# Editing a nanobody against a Nitrospira adhesin E-like protein

An exposed tyrosine, flanked by serines on a β-strand, offers a binder both an aromatic face and a hydroxyl group. It belongs to the target, a surface-adhesin protein E-like domain-containing protein from an unclassified Nitrospira. All structures and binding outcomes here are computer predictions based on a modelled interface, not measurements.

Target sequence: MSFSIRFCRRWPVACGSLFIALLVLSTSPASAEWVEVGTTDEATVYADPATIQRKGDTVKMWHLHNFKTAQTVLKKSYLSSRSQDEYDCTEDRHRARASTSFSGSMGSGKVRSSYSIKGKWEPVPLGTVTHSLWKVACEKQ

Starting nanobody: QVQLVESGGGLVQAGGSLRLSCAASGSIRYPIAMGWYRQAPGKQRELVAAIDYNGETDYADSVKGRFTLSRDNAKNTVYLQMNSLKPEDTAVYYCNVYTYGQYWGQGTQVTVSS

Numbering is sequential along each chain and follows no antibody scheme. Each step edits the incumbent, the best design so far, and is compared with it.

## The CDR loops and the target's charged residues

Step 1 combines Y30F in CDR1 with G101K in CDR3, and the predicted effect is positive. Binder Y30 lies against target H63, S83, A96 and S99 and hydrogen bonds to D85. F30 lacks the hydroxyl for that bond but keeps the packing, extends it to target Q84, D85 and A98, and gains a backbone hydrogen bond to Y115, the exposed tyrosine. Binder K101 only grazes target E42, where glycine has no lasting contact. Neither edit can be credited alone, and both carry forward.

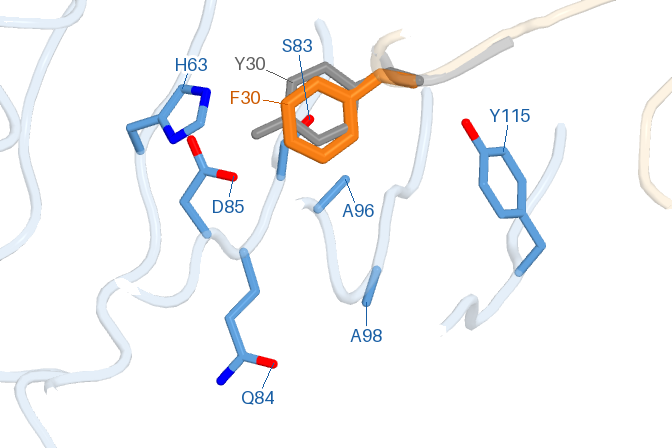
Y30F, with the old side chain in gray, the new one in orange, and target residues including H63, D85 and Y115 in blue. These views use one predicted model apiece and draw its polar contacts as dashes; the discussion ignores those that don't recur across predictions.

Step 2, T57K in CDR2, is predicted to be neutral. Threonine and lysine both just brush target L74, so the added charge apparently finds no partner. The incumbent stays.

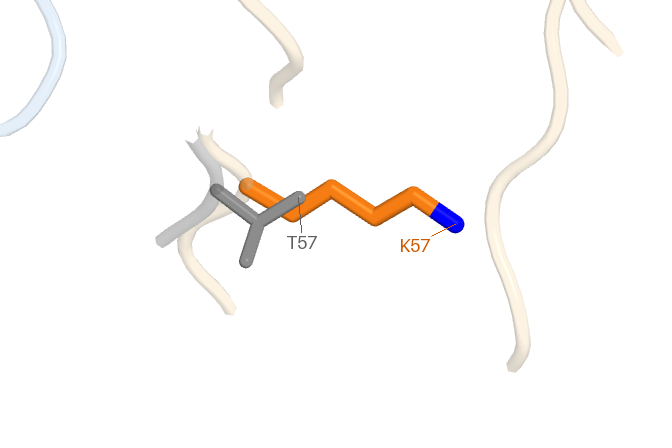
T57K, with no target residue near enough to draw.

With R29P in CDR1, step 3, computed binding goes down sharply. Binder R29 forms a salt bridge with target D85 and a hydrogen bond with H94, while the proline variant cannot be placed reliably. Lost charge, a constrained loop backbone, or both could be responsible. R29 is retained.

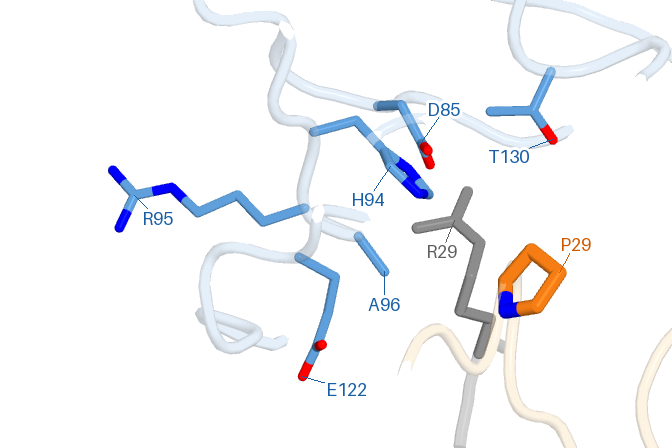
R29P near target D85, H94 and E122.

Step 4 makes E56D in CDR2, and computed binding holds level. The shorter acid preserves the salt bridge to target K76. Nearby, binder D52 also pairs with K76 and binder N54 reaches target R112 and S113, while binder D58 slips off target L74. The reshuffle brings no net gain and is not adopted.

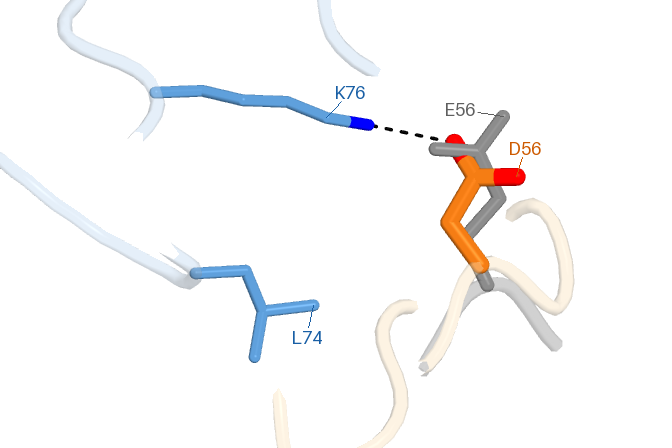
E56D beside target L74 and K76.

## The strand face and its rim

Step 5 pairs I32Q in CDR1 with T57S in CDR2, for a neutral predicted effect. Binder I32 rests on target V73 and Y78. Glutamine keeps Y78 but exchanges V73 for a hydrogen bond to target S113, plausibly an even trade. Binder S57 is as peripheral as the threonine. Neither edit is kept.

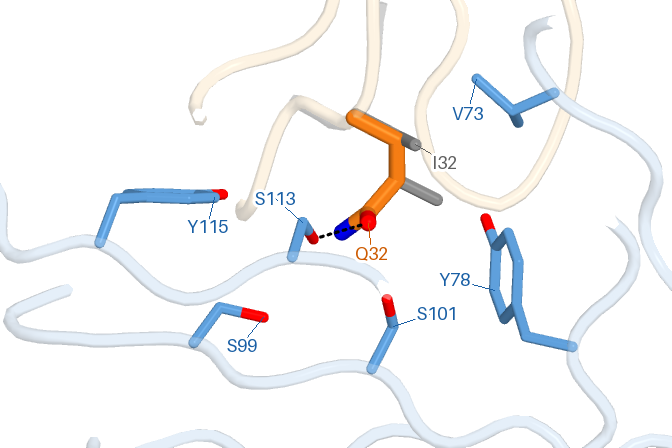
I32Q among target V73, Y78, S113 and Y115.

In step 6, the CDR2 edits Y53A and D58L are predicted to be strongly deleterious. In the incumbent, Y53 covers target Y115 and I117, and D58 sits against target L74 and K75, forming a salt bridge with the lysine. The variant has no dependable binding geometry. A ring and a charge disappear together, so this step cannot divide the blame, and both edits are dropped.

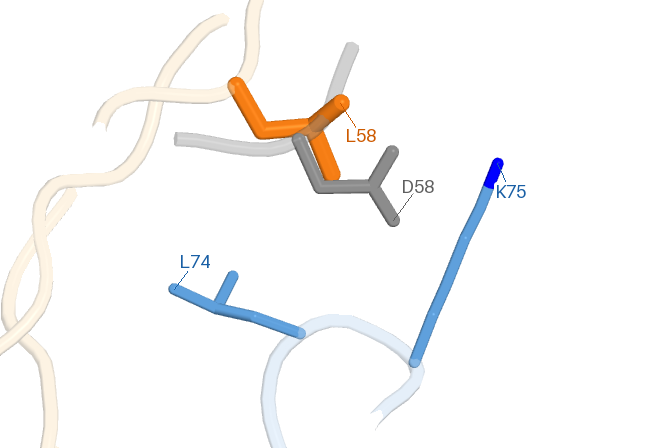
D58L next to target L74 and K75.

Step 7 introduces Y98L and Y100W in CDR3, and computed binding is about unchanged. Binder L98 still contacts target Q71 and V73, without the tyrosine's hydrogen bond to Q71. Binder W100 keeps target H65 and gains H63, but gives up F67 and a hydrogen bond to S83. This patch seems to accept other large hydrophobic side chains. The incumbent keeps its tyrosines.

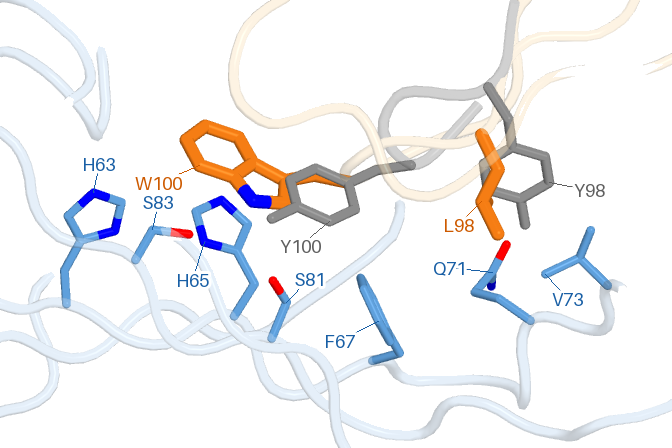
Y98L and Y100W with target H63, H65, F67, Q71 and V73.

## CDR2 and its surroundings

Step 8 is Y53V, and the predicted effect is strongly negative. The binder tyrosine spans target Y115 and I117, whereas the valine variant settles into no convincing arrangement. A short, branched side chain probably cannot cover that surface, despite being hydrophobic. Y53 stays.

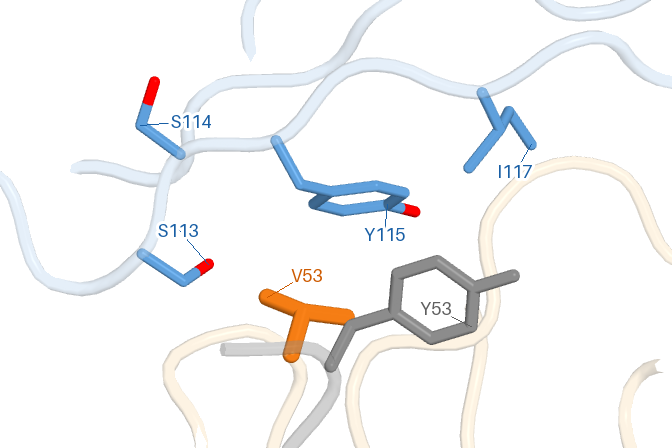
Y53V facing target S113, S114, Y115 and I117.

Step 9, I51P, sends computed binding far down. Binder I51 only skims target L74, so lost contact hardly explains why the variant's placement becomes uncertain. Proline removes a backbone hydrogen-bond donor and may distort the base of CDR2. The edit is discarded.

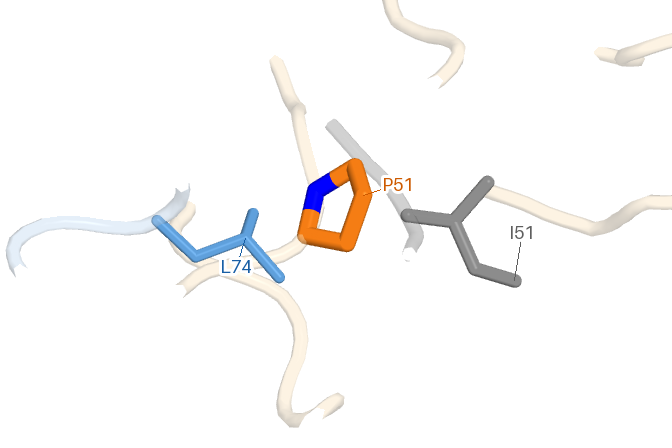
I51P, laid onto the earlier design's pose, near target L74.

For step 10, S27G in CDR1 comes with N54T in CDR2, and the pair is predicted to be deleterious. Binder position 27 remains at the fringe of target E122, while T54 loses the asparagine's faint contact with target S113, S114 and Y115. Such small differences do not clearly explain the drop or single out either edit. The incumbent stands.

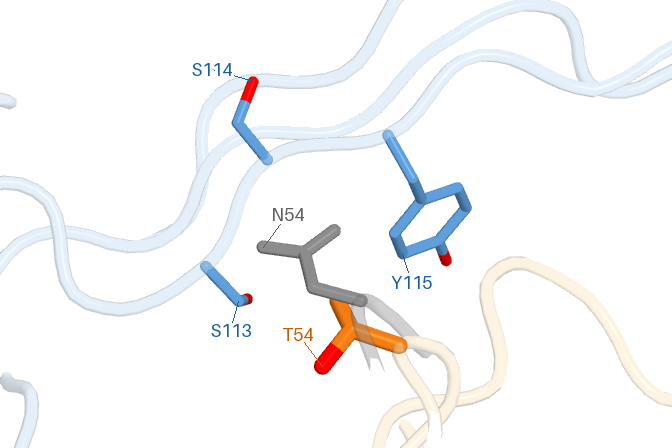
N54T near target S113, S114 and Y115.

## Around the target's aromatic residues

With I32R in step 11, computed binding goes up. The arginine keeps isoleucine's contact with target V73, loses Y78, and hydrogen bonds to target S81 and S99. Its length may let it reach serines that glutamine does not engage. R32 joins the incumbent.

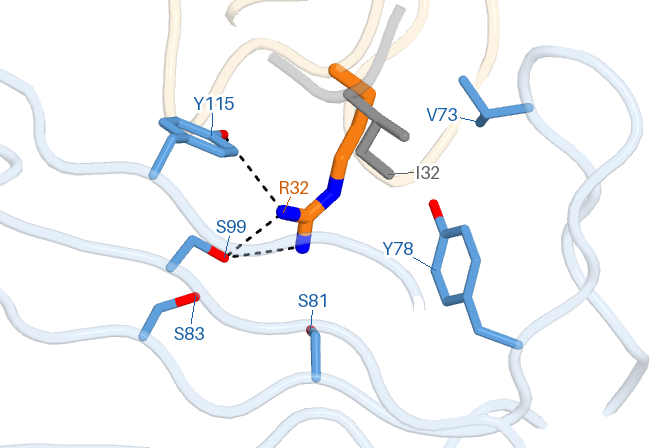
I32R among target V73, Y78, S81 and S99.

Step 12, N54F, has a large negative predicted effect. In this incumbent, N54 hydrogen bonds to the backbone of target S114. Phenylalanine cannot make that bond and instead lies along target S113, S114 and Y115. Exposed backbone here seems to suit a small polar amide better than added bulk, a reading compatible with the step containing N54T. N54 remains.

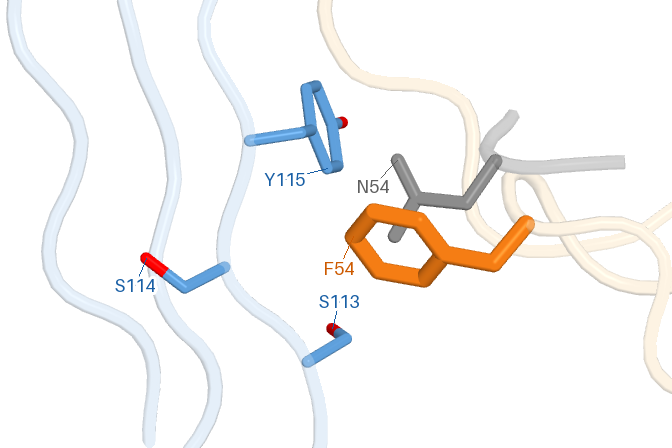
N54F alongside target S113, S114 and Y115.

Step 13 makes R32F, which is predicted to be beneficial. The arginine's contact with target V73 and its bonds to S81 and S99 vanish, and F32 has no persistent partner, so its own contacts do not explain the gain. Elsewhere, binder D52 gains packing and a hydrogen bond with target Y115, and binder Y53 bonds to the backbone of target K118. Binder R29 loses its bond to target H94, and binder F30 leaves target H63 and S83. The nanobody may be reseating in favor of CDR2. F32 carries forward.

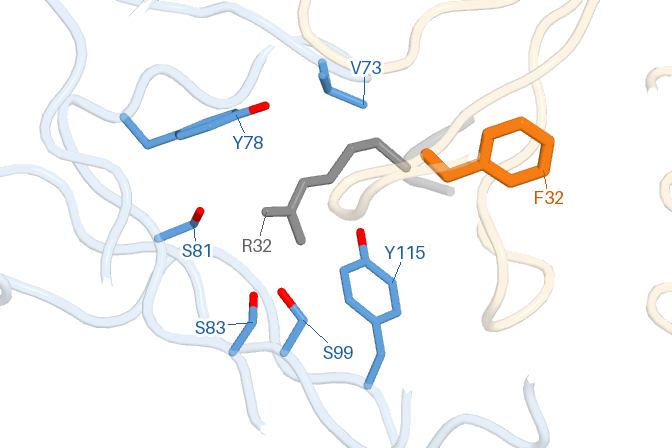
R32F with target V73, Y78, S81, S99 and Y115.

Y100P in CDR3, step 14, leaves computed binding roughly where it is. Binder Y100 leans on target H65 and F67, and proline on F67 and Q71. As with tryptophan, one set of contacts appears to substitute for another. The incumbent is unchanged.

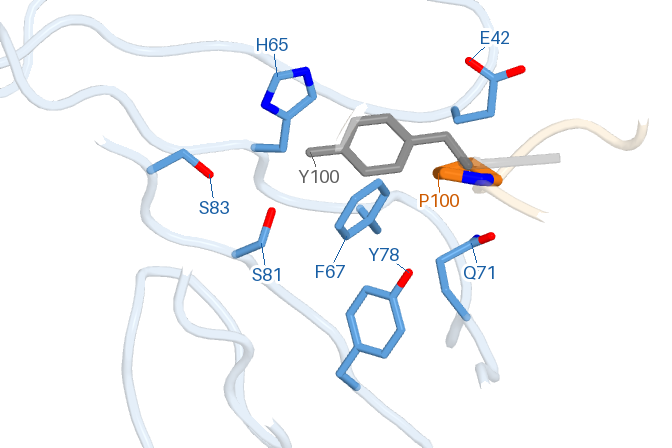
Y100P near target H65, F67 and Q71.

Step 15 is Y53L, and computed binding goes down steeply. Leucine still meets target Y115 but loses both I117 and the hydrogen bond to the K118 backbone. Together with the valine result, this suggests that the position depends on tyrosine's reach and flat ring, and perhaps its hydroxyl. The edit is not kept.

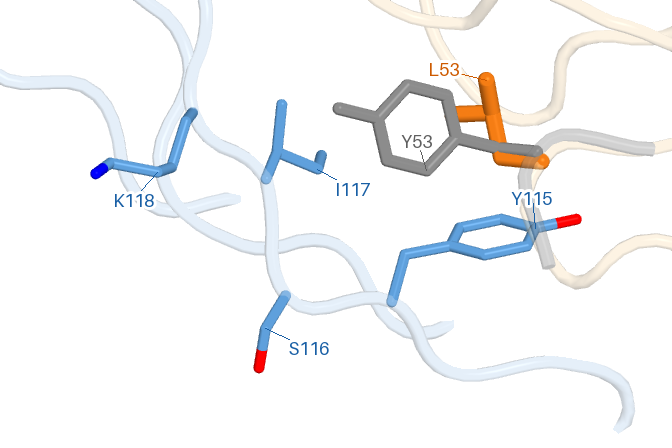
Y53L facing target Y115, S116, I117 and K118.

## The whole interface

The best design comes from step 13 and differs from the start by Y30F, I32F and G101K. Its predicted binding is far better than the starting nanobody's, with moderate confidence in the modelled interface.

Final nanobody: QVQLVESGGGLVQAGGSLRLSCAASGSIRFPFAMGWYRQAPGKQRELVAAIDYNGETDYADSVKGRFTLSRDNAKNTVYLQMNSLKPEDTAVYYCNVYTYKQYWGQGTQVTVSS

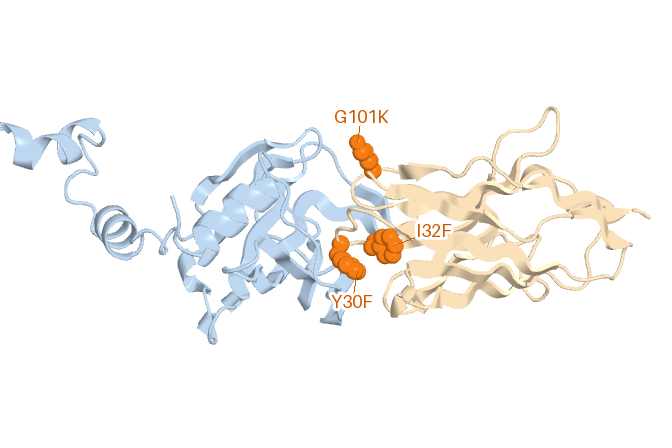
The final complex, with the target in pale blue, the binder in pale orange, and side chains that differ from the start as orange spheres.

The predictions favor a CDR2 fitted to the target stretch from S114 to K118. Tyrosine at binder position 53 covers target Y115 and I117, asparagine at binder 54 bonds to the target backbone, and binder D52 adds a hydrogen bond to target Y115. Acids at binder 56 and 58 pair with target K76 and K75. Either acid serves at 56, while the contribution of D58 is never isolated.

In CDR1, the predictions favor keeping R29, which ends up paired with target E42, and placing phenylalanine at 32, where the benefit may be indirect and arginine is the next choice. Binder F30 and CDR3's K101 are supported only as a pair. Binder positions 98 and 100 cover the target patch of H65, F67, Q71 and V73 and tolerate other hydrophobic side chains, while peripheral position 57 makes little difference.

On the binder, the predictions argue against aliphatic replacements at 53, a bulky ring at 54, and proline at 29 or 51.